# Tuning a nanobody against a Pedobacter chinensis META domain

Target, a META domain-containing protein from Pedobacter chinensis: MTLSLLSCRKDKDDDKLNLYEGTWEMKSSVNGLNGVRTDYSSGNGNIIILSGSSYEIFSNHQPVTKGTFQIVQETSILTNAMKNRIIYDNSSDVRTFIEKKDNNLTLFIDAYDGPSTIYVKK

Starting nanobody (VHH): QVQLVESGGGLVRPGGSLRLSCAASGSTDLIALMGWYRQAPGKQRELVARISSGGSTEYADSVKGRFTISRDNAKNAVYLQMNSLKPEDTAVYYCNAVDRPAFAVRYWGQGTQVTVSS

A model of the two together, with the target as the first chain:
Amino acid sequence: MTLSLLSCRKDKDDDKLNLYEGTWEMKSSVNGLNGVRTDYSSGNGNIIILSGSSYEIFSNHQPVTKGTFQIVQETSILTNAMKNRIIYDNSSDVRTFIEKKDNNLTLFIDAYDGPSTIYVKK
Amino acid sequence: QVQLVESGGGLVRPGGSLRLSCAASGSTDLIALMGWYRQAPGKQRELVARISSGGSTEYADSVKGRFTISRDNAKNAVYLQMNSLKPEDTAVYYCNAVDRPAFAVRYWGQGTQVTVSS
């Protein structure tokens, strides 16, 4: 095993942007209060593409919207832990958090019984 | 797409009440949250109240205890009961929806005027 000692300085936002890059297809959504989950078949065409600082959203294979996003760290009111928040188009009206685990991407609203949406990497 | 139509605005005296309604139509399965913003002349638009499909609510400090947001999931509608109205509540009130795919502010109604005046 080769150990590489690279002294790289990255902006914190660039590291978070690279983490979430990809084409993500909706897998499920959860109503936070009643726990009802809706599952989606593979190939459903409900997609979010994250590339650089740009996003694009498709619903049923049709483009819906596109723009820019930022990732910042913020303390979640639900967990009291530092989490990554996604901010779209310089608007901070909704406290939307983003998590990646393996090939799953989760977006959720940081509010008591807030909803969530889970994506899988294509 | 999603269309939002507000109603229930009007002229009311201080201390009076109004009830705003907002009905959503179209692809309403794309809506995660609905709520109300307001904008007074010369001011920035501000959140008044927001409610999730599950019933969780959020209020601006300036309206807590006086305004109540509620929803009717079967009708895809939200309501804002406004009690103890003050002249500073005068504004255009906008219905708003947050989308489910991204949880971003996406959809706006045309607005309904609320005027609180003697």

The site combined a strand surface, including target Y88, T96, L107, I109 and Y119, with loops around target N31, D93 and D113. The starting binder met it mostly through CDR3. Numbering is sequential along each chain rather than following an antibody scheme.

All structures and outcomes here are computer predictions, untested by experiment. Each mutant was made from, and compared with, the best design so far, called the baseline.

## S56V/R100H

S56V/R100H likely left complex formation unaffected. In CDR2, V56 traded serine's hydrogen bond to the target Y112 backbone for contact with target D113. In CDR3, H100 kept the backbone bond to target T117, lay against target S29 and P115, and added bonds to target V30, S116 and T117. The binder shifted, and the extra contacts brought no net benefit, so the baseline stayed.

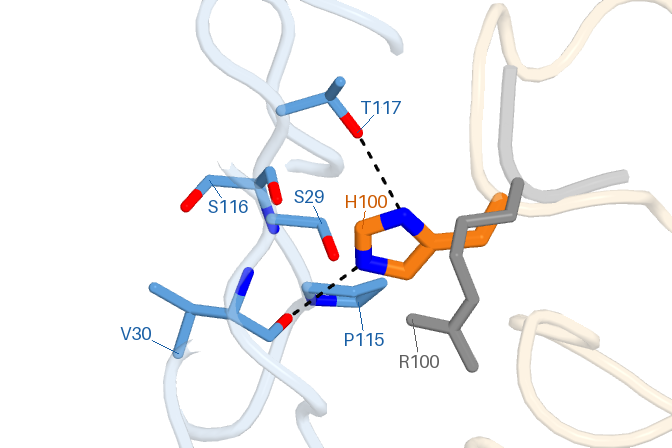
R100H beside target S29, V30, P115, S116 and T117, with the old side chain gray, the new one orange and target residues blue. Only one of the repeated predictions is pictured each time, with dashes for its possible hydrogen bonds; only those that persist from model to model count as bonds in the text.

## L30F/R106G

With L30F/R106G, predicted affinity fell sharply. Binder L30 in CDR1 had only grazed target S59, while R106 in CDR3 had hydrogen-bonded to target Y55 and rested against T65. Glycine removes that side chain and loosens the backbone, which may have mattered. However, the mutant could not be placed reliably, and neither change could be singled out. Both were dropped.

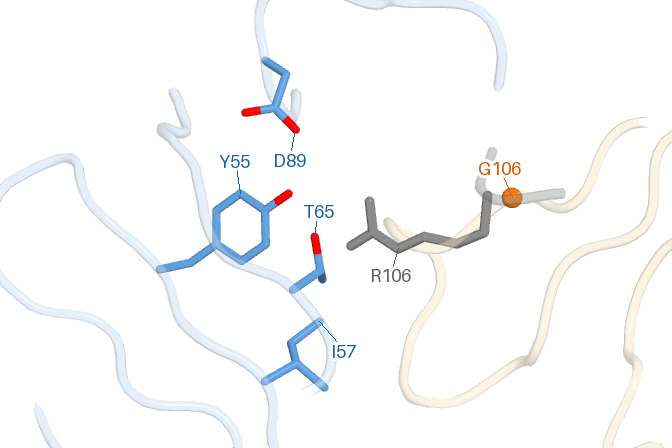
R106G laid onto the earlier design's pose, with target Y55, I57, T65 and D89.

## L33P

The prediction for L33P was affinity-reducing. Binder L33, at the end of CDR1, had leaned on target I109, and the mutant had no dependable binding mode. Proline has less reach and no backbone NH, so it may have both lost the hydrophobic contact and disturbed the binder's local structure. Leucine stayed.

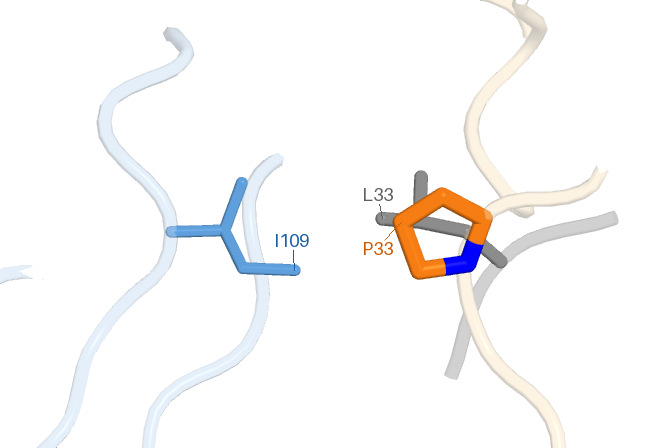
L33P next to target I109.

## S53Y/F103L

S53Y/F103L likely favored complex formation by a wide margin. In CDR2, Y53 gave up serine's hydrogen bond to target N31 and only brushed it. In CDR3, L103 kept the backbone bond to target T96 and most of phenylalanine's contacts, including target L107, F108 and I109, but lost T117. Binder L33 also reached target P115, and binder V105 gained contact with target V94.

Perhaps the smaller leucine let the loop settle better, though the credit cannot be divided between the changes. This mutant became the baseline.

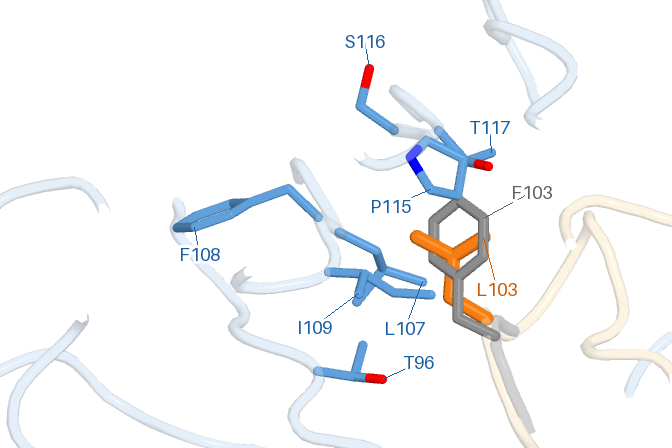
F103L among target T96, L107, F108, I109, P115, S116 and T117.

## L33F

As a result of L33F, expected affinity dropped steeply. Phenylalanine touched target I109 and P115 just as leucine had, so the contacts did not explain the loss. Taken with the proline result, it suggested that this position needed leucine's particular size and flexibility. The change was discarded.

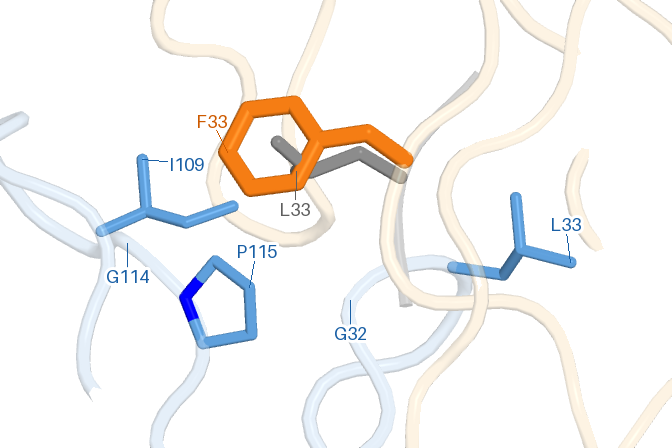
L33F near target G32, L33, I109, G114 and P115.

## P101H/V105P

P101H/V105P, both in CDR3, came out as affinity-enhancing in the model. Binder P101 had touched target I57 and made a backbone bond to Y119. H101 spread across target M26, N46, I47, I48, I57 and Y119, hydrogen-bonding to Y119 and the I47 and F58 backbones. A flat, polar ring plausibly suited this mix of greasy side chains and exposed backbone.

P105 kept valine's contacts with target D93 and V94 and may have stiffened the loop. Binder I31 and R71 gained bonds to the target G32 backbone, while binder R50, S56 and R106 each lost a hydrogen bond. The pair entered the baseline together, with their separate effects unknown.

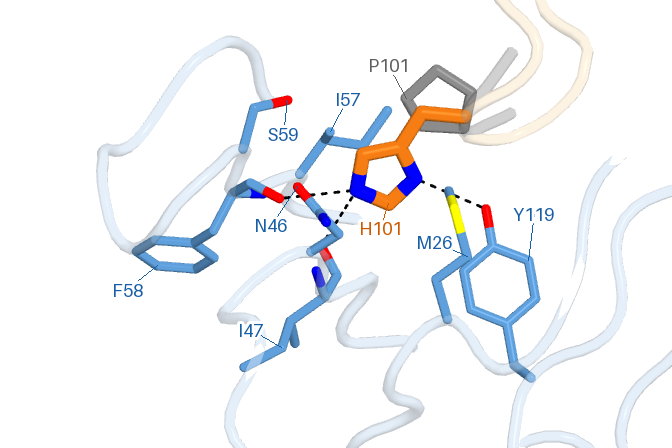
P101H with target M26, N46, I47, I57, F58, S59 and Y119.

## P105L

P105L likely disfavored complex formation strongly. Proline had sat against target D93 and V94, whereas leucine moved over to target V64 and T65, and binder R106 met target V94 instead. Binder I31 and R71 lost their bonds to target G32. I read this as a longer, less constrained residue rearranging the end of CDR3. Proline was retained.

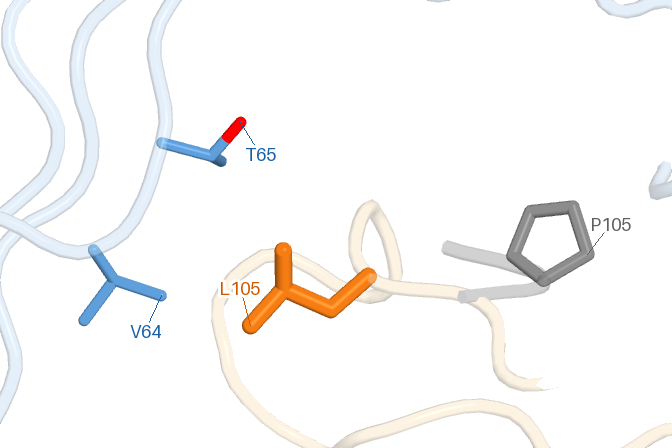
P105L by target V64 and T65, with the old binder laid onto the new pose.

## R106K

After R106K, predicted affinity held. Arginine had rested on target V64, while lysine only skimmed V64 and T65. Binder R71 lost its bond to target G32, and binder H101 left target I48, at no evident net cost. Another long, positive side chain apparently served about as well, and the baseline kept arginine.

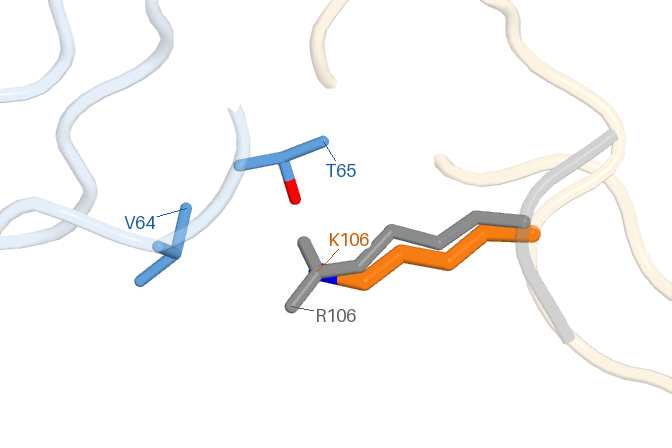
R106K near target V64 and T65.

## S56I

S56I was computed to be affinity-neutral. Binder S56 had contacted target Y112 and D113, hydrogen-bonding to the latter. Isoleucine, with no hydroxyl, kept only the Y112 contact, and the binder R71 bond to target G32 disappeared. As with the earlier valine, a hydrophobic residue seemed acceptable here, but serine stayed.

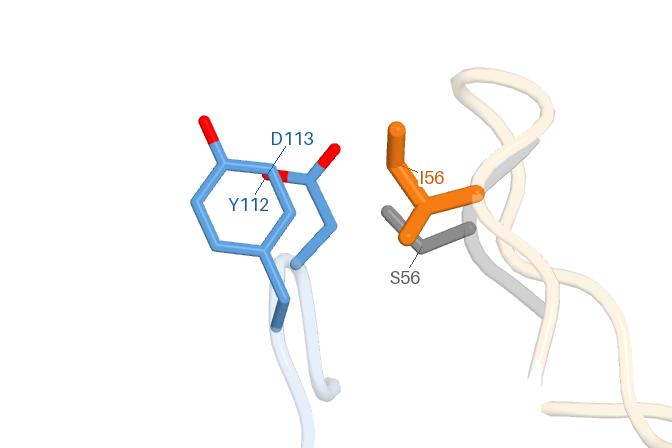
S56I beside target Y112 and D113.

## I31F/S56H

I31F/S56H likely made complex formation much less favorable. Binder I31 in CDR1 had bonded backbone to backbone with target G32 and touched target L33, but F31 made no lasting contact. H56 remained against target Y112 and D113 without the hydrogen bond. The binder moved, and its Y53, R71 and N73 lost contacts along the target's G32 to G35 loop.

Since position 56 had tolerated other changes, I suspect F31, although histidine was never tested alone. Neither was kept.

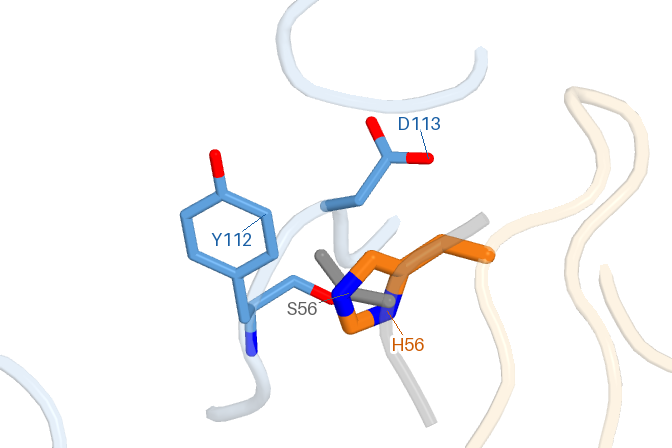
S56H beside target Y112 and D113.

## A102I

As a result of A102I, modelled affinity decreased greatly. Binder A102 in CDR3 had nestled against target I57 and Y88, with backbone bonds to Y88 and Y119. Isoleucine kept all but the Y119 bond, and binder H101 now made a backbone bond there instead. H101 also lost target I47, and binder R100 lost target S29. The added bulk probably displaced the neighboring residues, and alanine stayed.

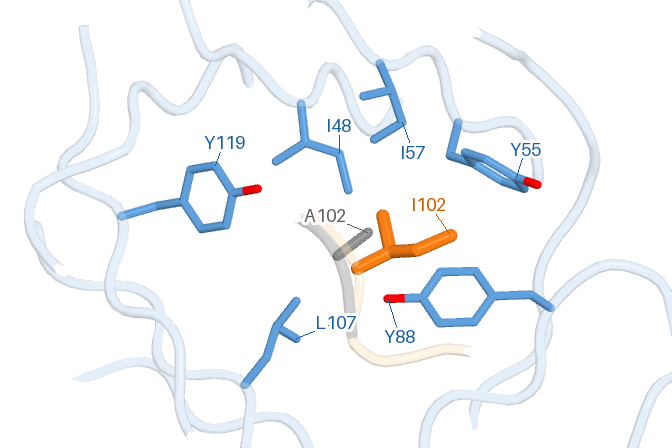
A102I among target I48, Y55, I57, Y88, L107 and Y119.

## A102F

The call for A102F was strongly affinity-reducing, as predicted for the whole complex. Phenylalanine retained target I57 and the backbone bond to Y88, but lost the close fit against Y88 and the Y119 bond, which again passed to binder H101. Binder I31 and R71 also let go of target G32. Both larger residues thus pointed to a space with little room beyond a methyl group, and the baseline was unchanged.

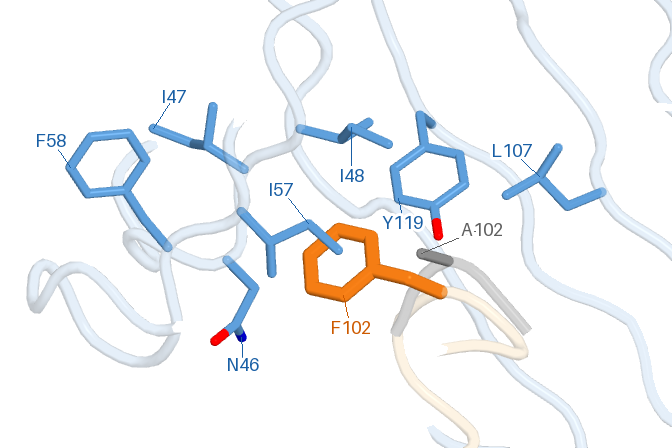
A102F among target N46, I47, I48, I57, F58, L107 and Y119.

## T28V/L103T

T28V/L103T likely disfavored complex formation heavily. In CDR1, V28 lost threonine's faint contact with target L33. More strikingly, T103 left leucine's site around target T96, L107, F108 and I109, lost the backbone bond to T96, and touched target I57 instead. Binder R50 gained a bond to target D93, but framework Y37 lost its bond and R45 its salt bridge there. A short, polar residue was probably a poor filler for leucine's site, though T28V may have contributed. Both were dropped.

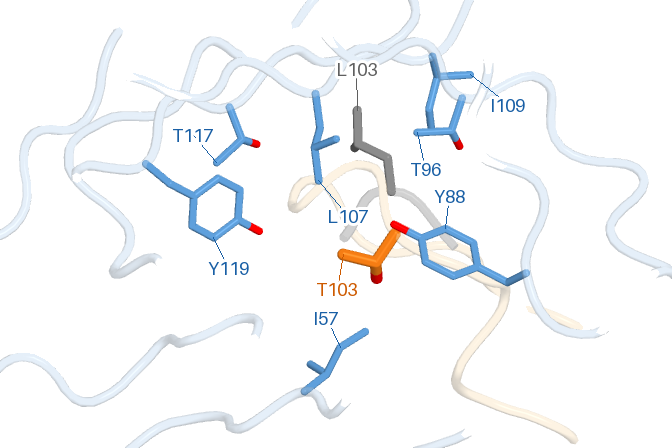
L103T with target I57, Y88, T96, L107, I109, T117 and Y119.

## I31V/P105N

With I31V/P105N, expected affinity went down substantially. Binder V31 no longer held target G32 and L33, and N105 had only glancing contact with target D93 and V94, where proline had fitted closely. Framework R71, N73 and N76 also lost their contacts with target G32 and L33. Either the shorter residue at 31 or the flexible, polar one at 105 could have been responsible, and neither was kept.

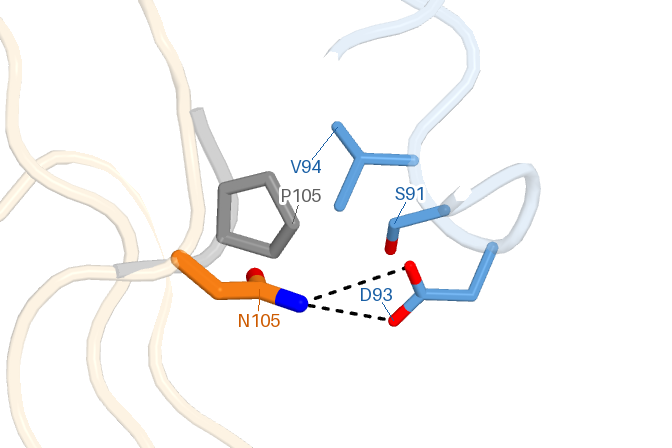
P105N near target S91, D93 and V94.

## D29G/L103I

The model marked D29G/L103I as severely affinity-reducing. Binder D29 in CDR1 had only brushed target N31, while L103 had been lodged among target T96, L107, F108 and I109. No trustworthy complex emerged for the mutant. Isoleucine, like threonine, branches next to the backbone, which may not suit this site, but glycine could also have loosened CDR1. The baseline stood.

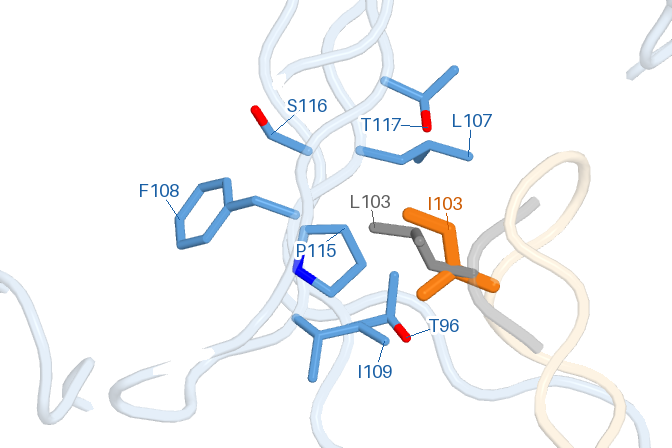
L103I with target T96, L107, F108, I109, P115, S116 and T117.

## S52Y

S52Y likely favored complex formation. In CDR2, serine had touched only target D113, while tyrosine extended over A111, D113 and G114. Small residues such as alanine and glycine leave backbone exposed, which plausibly gave the ring a surface to lie on.

CDR1 adjusted too. Binder A32 took over the backbone bond to target G32, binder I31 bonded to target N31, and binder L33 swapped target I109 for G32. The binder R71 bond was lost. This mutant became the baseline.

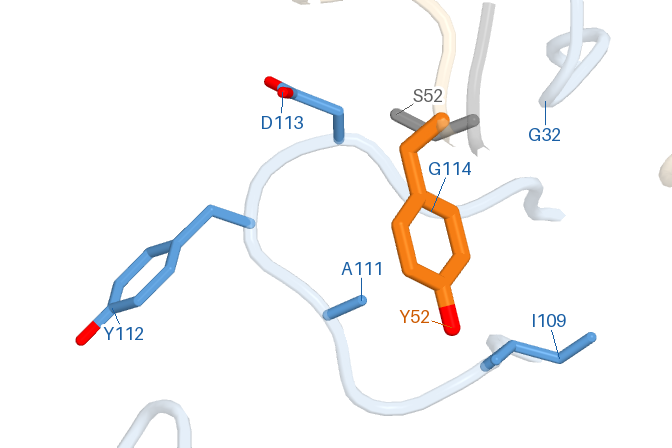
S52Y with target G32, I109, A111, Y112, D113 and G114.

## Y52S/R106P

Following Y52S/R106P, predicted affinity decreased sharply. S52 hydrogen-bonded to target D113 but no longer covered A111 and G114, and P106 met target V94 where arginine had met V64. The binder repositioned and lost its recent CDR1 contacts with target N31 and G32. The fall looked larger than undoing S52Y would explain, so a second consecutive proline probably distorted CDR3. Both changes were discarded.

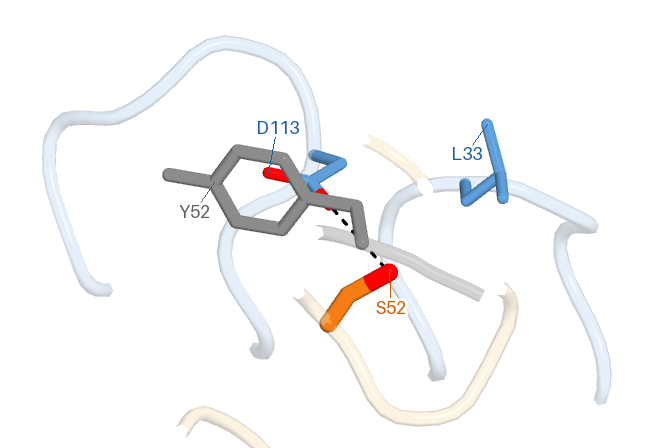
Y52S near target L33 and D113, with the old binder laid onto the new pose.

## Y53F/G54I

Y53F/G54I, both in CDR2, was predicted to be affinity-neutral. F53 kept tyrosine's backbone bond to target G32 and its contacts with target L33, N34, G35 and D113, and added a backbone bond to D113. I54 kept glycine's backbone bond to target D113 and added contact with Y112 and D113. The tyrosine hydroxyl seemed dispensable and the extra bulk tolerated, but the baseline stayed.

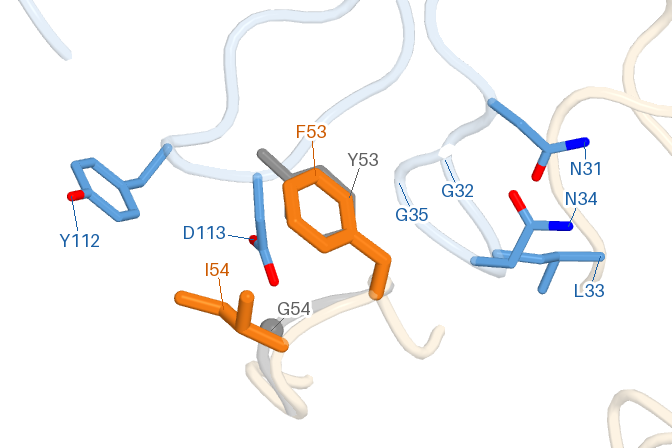
Y53F/G54I with target N31, G32, L33, N34, G35, Y112 and D113.

## The resulting design

The best design overall carried S52Y/S53Y/P101H/F103L/V105P. It had a confidently modelled interface and was predicted to bind far better than the start.

Final sequence: QVQLVESGGGLVRPGGSLRLSCAASGSTDLIALMGWYRQAPGKQRELVARIYYGGSTEYADSVKGRFTISRDNAKNAVYLQMNSLKPEDTAVYYCNAVDRHALAPRYWGQGTQVTVSS

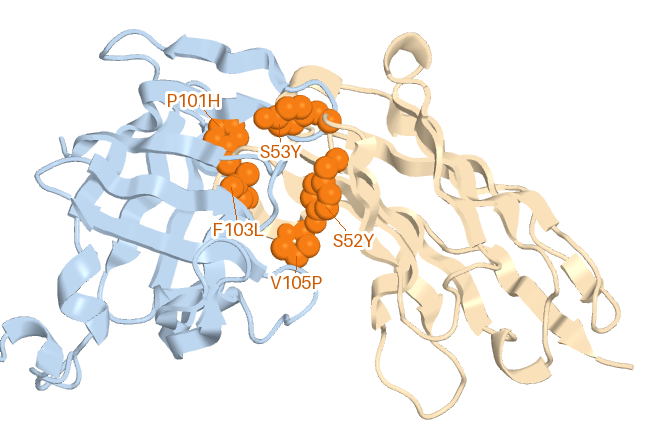
The whole final complex, with the target pale blue, the binder pale orange and the side chains that differ from the start as orange spheres.

## What this target wants

The predictions favored a closely fitted CDR3 across the target's strands. That meant histidine at binder 101 against target M26, N46 and I57, alanine at 102 against target I57 and Y88, and leucine at 103 by target L107 and F108. Proline at 105 lay against target D93 and V94. Binder 100, 102 and 103 added backbone bonds to the strands, and framework Y37 and R45, with CDR2 R50, held target D93.

Along the target's loops, the predictions favored tyrosine at binder 52, an aromatic ring at 53, isoleucine at 31 and leucine at 33. Binder 54 and 56 accepted isoleucine, and 106 accepted arginine or lysine.

The clearest things to avoid were bulk at 102, proline or phenylalanine at 33, and leucine at 105. Isoleucine or threonine at 103, asparagine at 105, glycine or proline at 106, and replacements at 31 also looked unfavorable, although each came with a second change. Throughout, predicted binding seemed to depend more on side-chain fit than on simply adding contacts.